Nanobody design against an Hfq-related protein from Acidobacteriota

The target was an Hfq-related domain-containing protein from Acidobacteriota, possibly one domain of a longer chain. The binder was a nanobody (VHH), with residues numbered sequentially rather than by an antibody scheme.

Target sequence: MGMGKRAAPPEQTNAENFYYQKQMQSRTPMVIVLRDGEEVHGIIEWYDKQCIKVNRENGEANLMIYKPAIKYMYKEGEGS

Starting nanobody: QVQLQESGGGLVQAGGSLRLSCAASGTTLSDKAAGWYRQAPGKERELVASISSFGLTDYADSVKGRFTISRDNAKNTVYLQMNSLKPEDTAVYYCAVGDVLYSRTEEAYDYWGQGTQVTVSS

Here is the predicted structure of the unmutated complex.
């Protein structure tokens, strides 16, 4: 049965922000795949509107990655 | 020139409450992440609570359930409500703000207040 009018859904969401914050709070190791095929492995330290700062281990430099360079990302161990 | 001014510290009995305020001038807090840090004598500065630019919060385990961080963008102010205070909460409390949406670390916080003393007597 149809309902009465509901408030319209929000026109903007925080889904991206929720994803980052969840992984950051859990210190989740991430795989970030860049558009040129390079994989970056690390933990997201901070982010703003344009960049994600990723901490890496094993003597590798930490990276500030500009978001347009990212093809996709996932939790390490999930998708291989 | 960005400045952060903490207020609301002082001496309080164990079990009591205080509310810290961090008023910003020279910038607008509404799109920035903020946090409260504290440093007791002889110890390293530690995160107490943080709030993202979009309002999600995180707390150190030692204060979870007792402290609440909040923001009032109309007043350009970040607050720390501290309830059920313990002598272990005695420290200088610092407000920090960064031009990021969220940060786990101090690295992203560009602006720091001078600190306000909180002393909890037993």
């Amino acid at each position: 049965m149809g309902m009465g009018k509901r408030a319209a859904p929000p026109e903007q969401t925080n889904a991206e922000n929720f994803y980052y914050q969840k992984q950051m709070q859990s210190r989740t190791p991430m795989v970030i795949v860049l558009r040129d095929g390079e994989e970056v492995h690390g933990i997201i330290e901070w982010y703003d509107k344009q960049c994600i700062k990723v901490n890496r281990e094993n003597g590798e430099a930490n990276l500030m990655i500009y978001k347009p360079a990212i093809k996709y990302m996932y939790k390490e161990g999930e998708g291989s | 020139q960005v400045q952060l001014q903490e207020s609301g510290g002082g001496l309080v009995q164990a079990g009591g409450s205080l509310r810290l305020s961090c008023a910003a001038s020279g910038t607008t807090l509404s799109d920035k992440a903020a946090g409260w840090y504290r440093q007791a004598p002889g110890k390293e500065r530690e995160l107490v609570a943080s709030i993202s630019s979009f309002g999600l919060t995180d707390y150190a385990d030692s204060v979870k359930g007792r402290f609440t961080i909040s923001r009032d963008n109309a007043k350009n102010t970040v607050y720390l409500q501290m309830n059920s205070l313990k002598p272990e909460d005695t420290a200088v409390y610092y407000c920090a703000v960064g031009d990021v949406l969220y940060s786990r670390t101090e690295e992203a916080y560009d602006y720091w207040g001078q600190g306000t003393q909180v002393t909890v007597s037993s």

The site on the target combined a helical face (N14, N17, F18, Q21, K22, M24 and Q25), a strand region running from I43 to Y47, and the loop residues Q12, R27, D48 and K49. At the start, the nanobody's CDR2 lay against the helix, while CDR3 ran along the strand and reached the helix as well. Each round made one replacement in the running best, the top-scoring design up to that point. All structures here were computed, and every reported effect reflects how a predicted interface scored, not a measurement.

Round 1. F54S, in CDR2, scored above the starting design. The binder's phenylalanine had rested against N17 of the target helix, whereas serine formed a hydrogen bond with target Q21. This stretch of helix is rich in amide side chains, so a small polar residue probably suited it better than a bulky ring with no hydrogen-bonding group. F54S was carried forward.

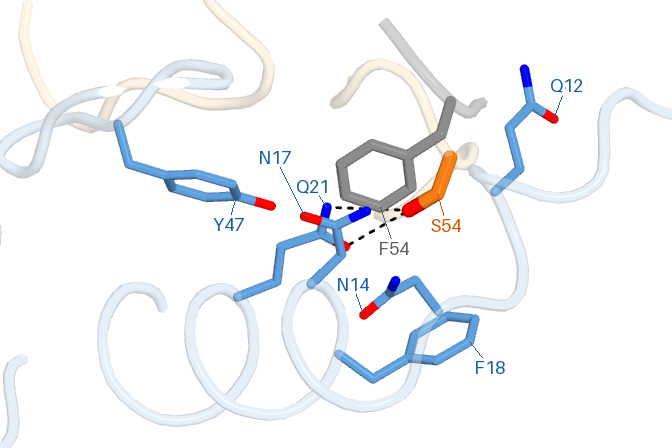
F54S beside target N17 and Q21, with the old side chain in gray, the new one in orange and target residues in blue. In every panel, a dashed line is a polar contact in that particular model; a bond that most other predictions lack is treated as absent in the text.

Round 2. At the same position, S54R scored below the running best. Arginine gave up the hydrogen bond to target Q21 and made one to N14, farther along the helix. Taken with the phenylalanine result, this suggested that the position favored a short side chain close to Q21, and that a long, flexible one finding another partner was no substitute. Serine stayed.

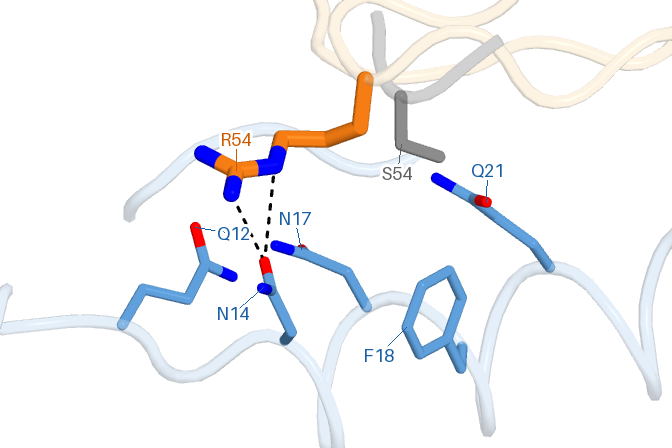
S54R with target N14, N17 and Q21.

Round 3. D31V, in CDR1, scored far below the running best and was dropped. The aspartate had only grazed target K49, and valine kept no consistent contact. In CDR2, binder T57 also lost its backbone hydrogen bond to target Q25. Removing a negative charge near a lysine may have mattered, as may a change in loop shape, but so faint a contact did not explain the size of the fall.

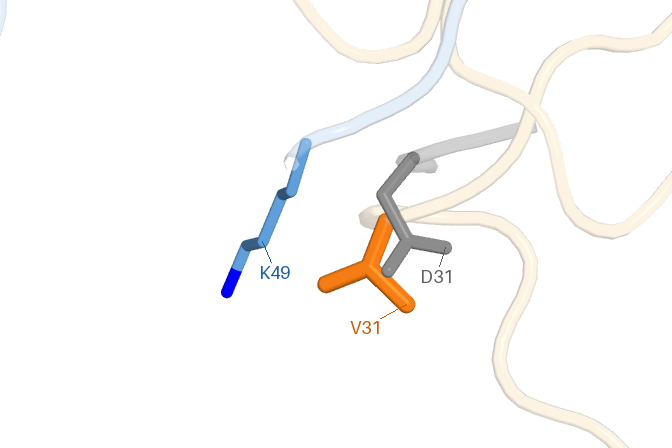
D31V near target K49.

Round 4. With S103N in CDR3, the design fell far below the running best. The serine had made only light contact with target M24, E45 and W46, where helix and strand meet. The asparagine variant could not be placed on the target with confidence, so its contacts were unknown. One possibility was that this spot had too little room for a larger side chain. S103 was retained.

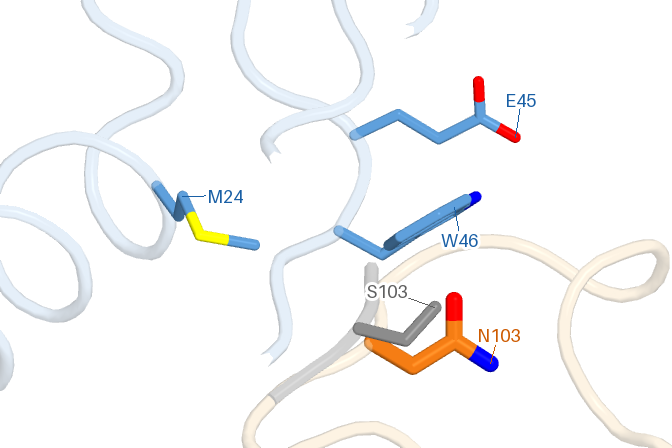
S103N with target M24, E45 and W46.

Round 5. A108M, also in CDR3, scored below the running best and was set aside. Alanine and methionine both lay against target W46, and the longer side chain found no additional partner. Methionine often sits well on an aromatic ring, but here a methyl group seemed to be enough. The contacts gave no clear reason for the decline.

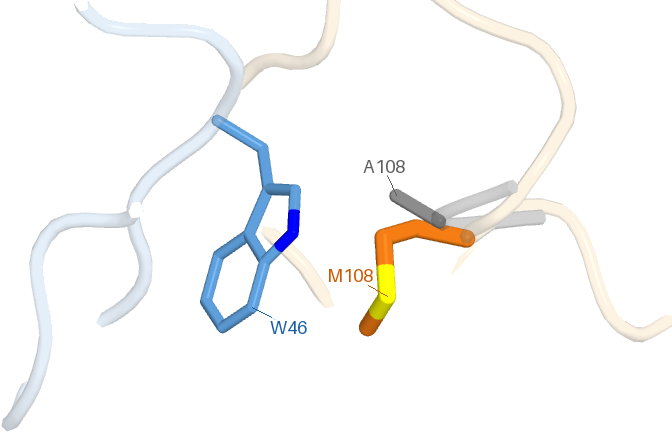
A108M against target W46.

Round 6. The CDR3 replacement D99I came in far below the running best. The aspartate had just brushed target D48, and isoleucine had no lasting contact with the target. Removing one of two nearby negative charges might have been expected to help, so the contacts did not account for the result. D99, which was kept, may have supported the conformation of its own loop.

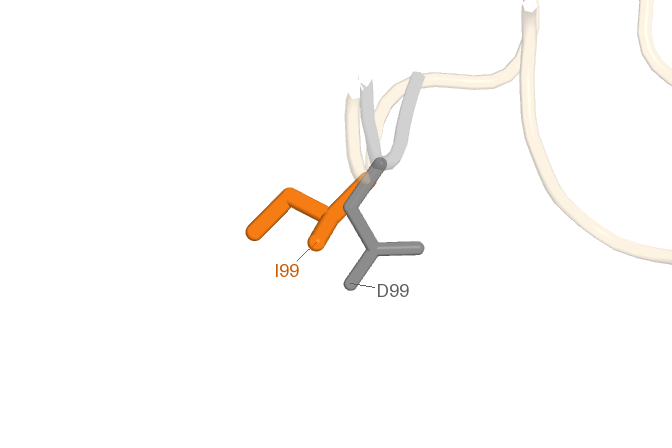
D99I, with no target residue near enough to be drawn.

Round 7. Y102I, in the middle of CDR3, scored far below the running best. The tyrosine had spanned both parts of the target site, lying against Q21 and M24 on the helix and Y47 on the strand, with a hydrogen bond between its backbone and that of Y47. Isoleucine yielded no reliable model of the complex. A short, branched side chain probably could not fill the space occupied by the flat ring, and the tyrosine remained.

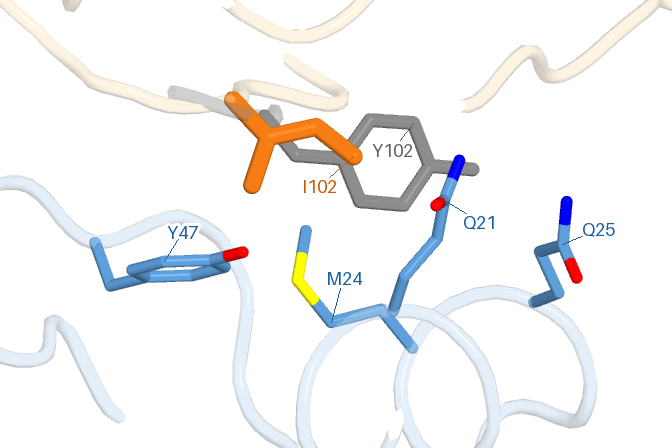
Y102I among target Q21, M24, Q25 and Y47.

Round 8. T105Q in CDR3 left the design far below the running best and was discarded. Threonine had both touched and hydrogen-bonded to target E45, while glutamine kept only the touch. Its neighbors shifted too. Binder S103 gained contact with target W46 and a hydrogen bond to the E45 backbone, but binder R104 moved away from target M24 and R27 and lost a hydrogen bond to the I44 backbone. The short hydroxyl side chain appeared to help hold this segment in place.

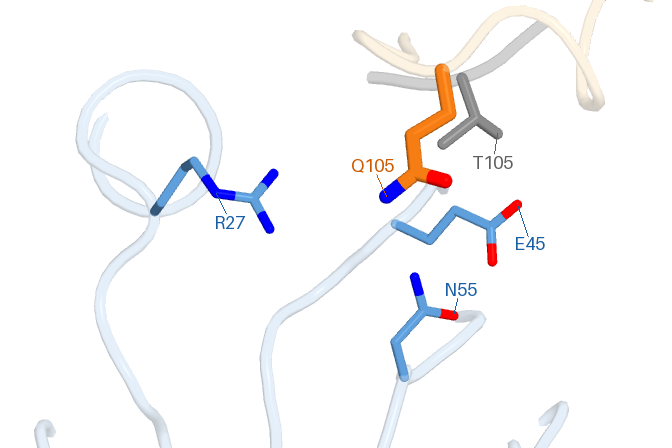
T105Q with target R27, E45 and N55.

Round 9. S103V scored far below the running best. Valine pressed against target W46, which serine had only skimmed, and binder D58 gained a hydrogen bond to target Q25. However, binder R104 lost its bond to the backbone of target I44. Since polar asparagine and nonpolar valine had both fared badly, the likely constraint at 103 was size, with extra bulk disturbing the loop's fit along the strand. Serine was kept.

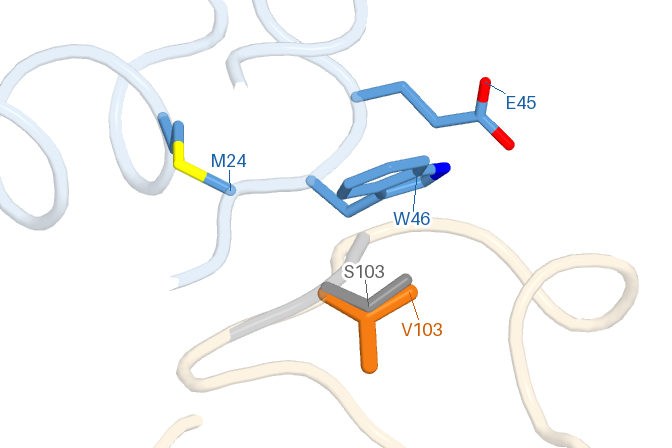
S103V beside target M24, E45 and W46.

Round 10. T57W, in CDR2, scored below the running best and was not adopted. Both residues met the target through a backbone hydrogen bond to Q25, an interaction that needs no particular side chain. The large indole added no target contact. Any cost probably arose within the nanobody, since the interface itself did not reveal one.

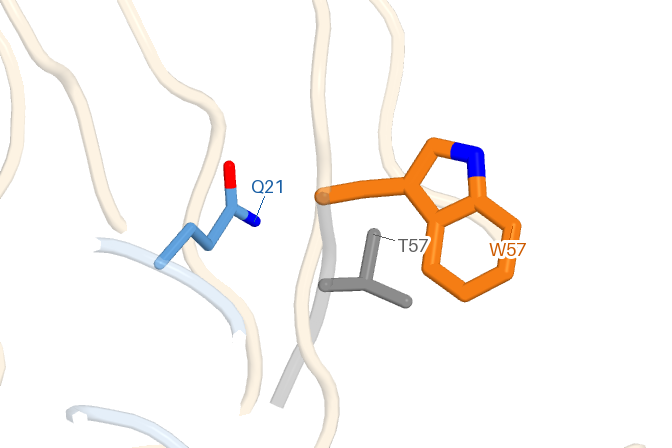
T57W near target Q21.

Round 11. Y102W put the design far below the running best. Tryptophan preserved the backbone hydrogen bond with target Y47 and the contacts with Q21 and M24. It now lay against Q25 but no longer against Y47, and binder R104 picked up a hydrogen bond to target N55. Being aromatic was evidently insufficient: the larger ring seemed to fit the gap between helix and strand less well. Y102 stayed.

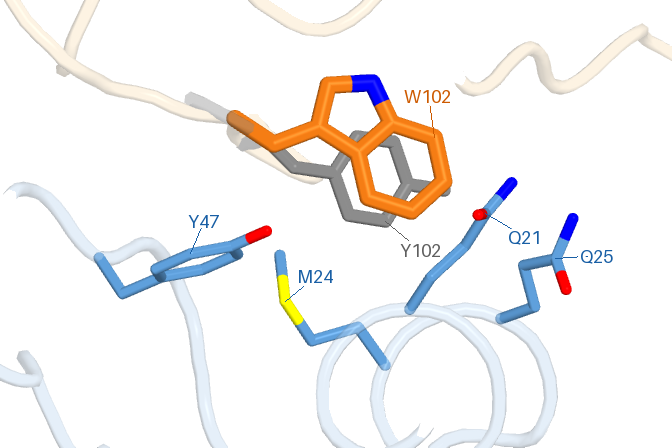
Y102W with target Q21, M24, Q25 and Y47.

Round 12. R104I, in CDR3, scored above the running best. Arginine had touched target M24 and hydrogen-bonded to the I44 backbone, but it also placed a positive charge near target R27. Isoleucine gave up the I44 bond, kept the backbone pairing with E45, and nestled against M24, R27 and E45. Binder L56 also gained contact with target N17. Relief of charge repulsion and a good nonpolar fit were the likely benefits, and isoleucine is well suited to strand-like backbones. The running best now carried F54S and R104I.

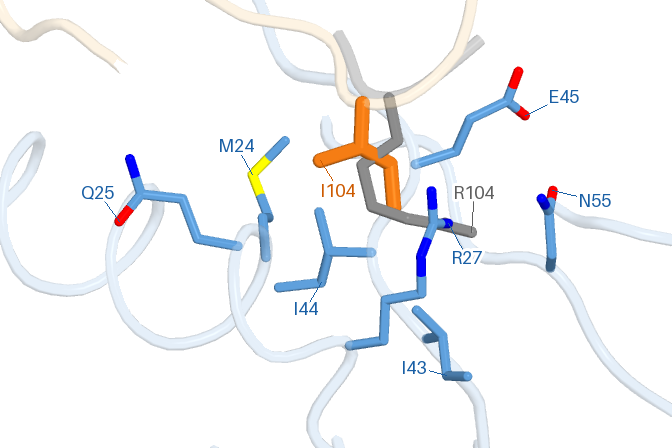
R104I among target M24, R27, I44 and E45.

Round 13. The CDR2 replacement S52K scored far below the running best. Serine had been in marginal contact with target Q21, and with lysine the prediction settled on no trustworthy binding arrangement. A long, charged side chain may have been hard to accommodate so near the helix, though there was no dependable structure to confirm this. The replacement was dropped.

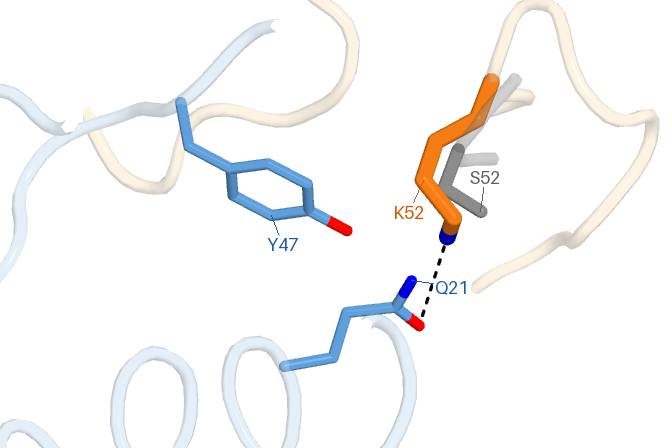
S52K near target Q21 and Y47.

Round 14. D58N, in CDR2, scored about level with the running best. Aspartate had rested on target Q25, and asparagine touched it only lightly. Binder S52 and S54 each showed a hydrogen bond to target Q21 absent from the running best's model, while binder L56 lost contact with target N17. These shifts brought no net benefit, suggesting that the charge at 58 was not essential. D58 was left in place.

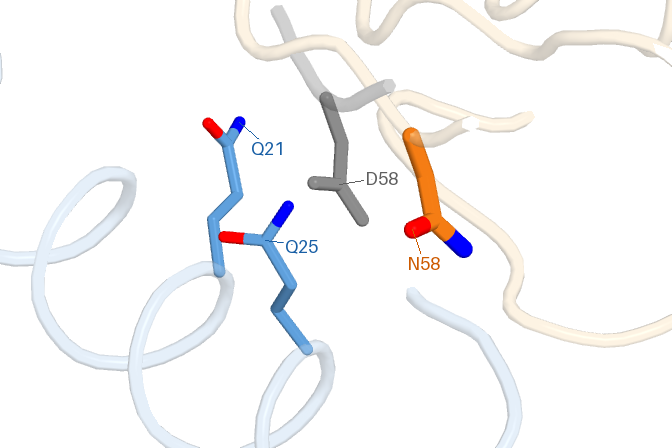
D58N beside target Q21 and Q25.

Round 15. L56V in CDR2 made little difference to how the design scored. Leucine had lain against target N17 and Q21, and the shorter valine reached only Q21. The N17 contact therefore seemed dispensable, with either aliphatic side chain able to cover the helix adequately. The running best kept its leucine.

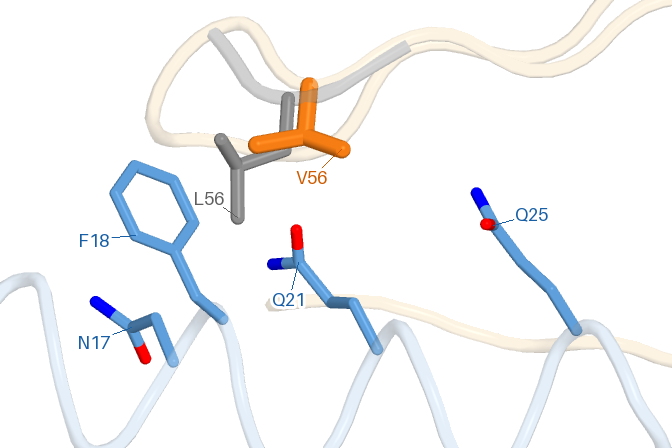
L56V with target N17, F18, Q21 and Q25.

Round 16. Y102R scored far below the running best and was rejected. Arginine retained the contacts with target Q21, M24 and Y47, including the backbone bond, but lost the one tyrosine by then made with Q25. Elsewhere, binder D58 gained a hydrogen bond to target Q25 and binder I104 a backbone bond to target R27, while the binder's L56 and T57 lost their links to target N17 and Q25, respectively. Together with isoleucine and tryptophan, this pointed to a need for tyrosine's particular shape, beyond simply reaching the same partners.

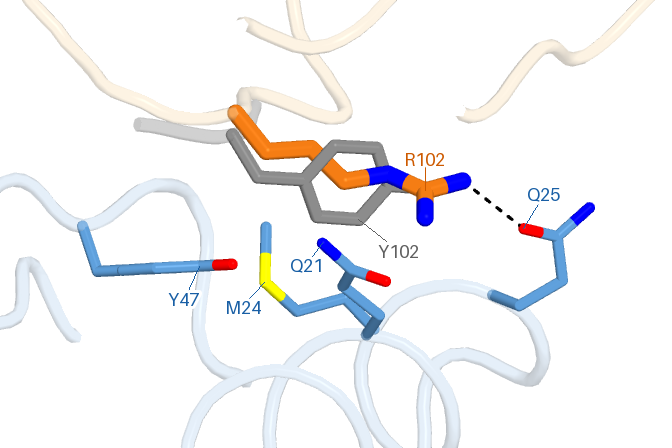
Y102R among target Q21, M24, Q25 and Y47.

Round 17. S52P, in CDR2, scored above the running best. Proline sat firmly against target Q21, which serine had scarcely reached. The backbones of binder S54 and L56 gained hydrogen bonds to target Q21 and Q25, respectively, and binder Y102 also bonded to Q25. The L56 contact with target N17 and the T57 backbone bond to Q25 disappeared. Unlike lysine, proline is compact and restricts the backbone, so it plausibly held CDR2 in a shape that matched the helix. S52P joined F54S and R104I.

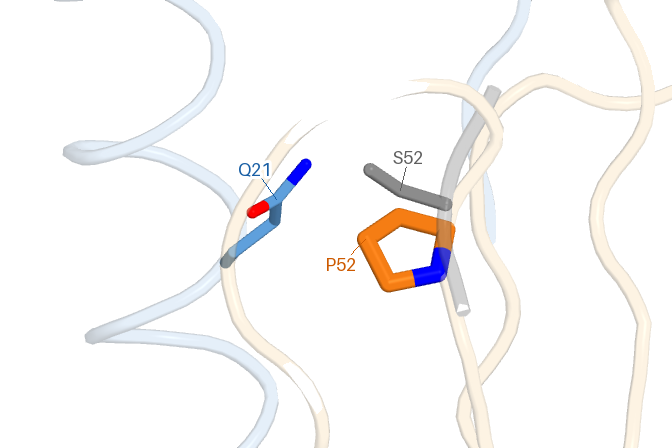
S52P against target Q21.

Round 18. With L101F in CDR3, the design scored much the same as the running best. Both residues paired backbones with target Y47 and lay against Y47, D48 and K49, and phenylalanine also reached Q12. That extra contact gave no evident advantage, which suggested that either hydrophobic side chain could serve while the backbone pairing held. Leucine was retained.

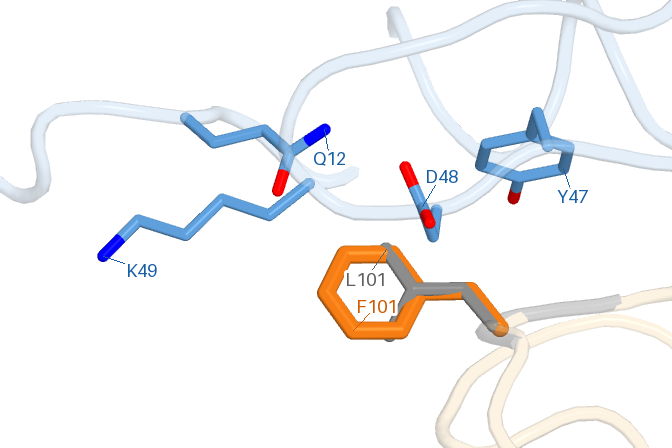
L101F with target Q12, Y47, D48 and K49.

The best design overall was the one from round 17, carrying S52P, F54S and R104I. It scored far above the starting nanobody, and its interface was predicted with confidence.

Final nanobody: QVQLQESGGGLVQAGGSLRLSCAASGTTLSDKAAGWYRQAPGKERELVASIPSSGLTDYADSVKGRFTISRDNAKNTVYLQMNSLKPEDTAVYYCAVGDVLYSITEEAYDYWGQGTQVTVSS

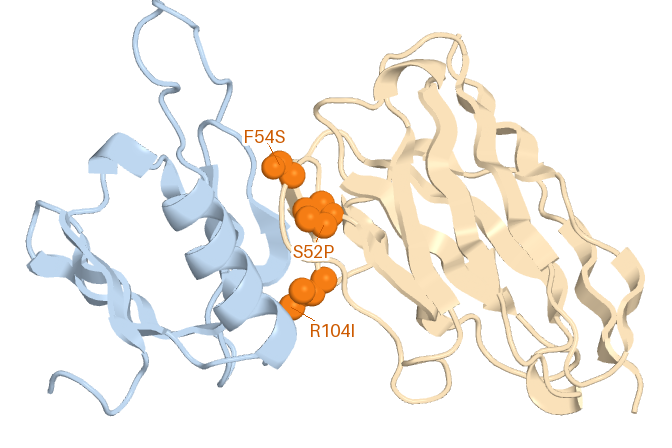
The whole final complex, with the target in pale blue, the binder in pale orange and side chains that differ from the start as orange spheres.

On the target strand, the predictions favored a CDR3 that paired its backbone with Y47 through binder positions 101 and 102, and with E45 through 104. Position 101 accepted leucine or phenylalanine, whereas 102, bridging helix and strand, preferred tyrosine to every alternative tried. Position 103 did best as a small serine, 104 as an uncharged isoleucine against target M24 and R27, and 105 as a threonine hydrogen-bonded to E45. Binder V100 and A108 covered target W46, with alanine preferred to methionine at 108.

On the target helix, the predictions favored compact CDR2 residues and hydrogen bonds to Q21 and Q25, several of them from the binder's backbone. That meant proline at 52, serine at 54 and an aliphatic residue at 56, with aspartate or asparagine tolerated at 58. They argued against long or bulky side chains at 52, 54 and 57, anything larger than serine at 103, and a positive charge next to target R27. They also disfavored hydrophobic replacements for binder D31 and D99, even though both residues made little contact with the target.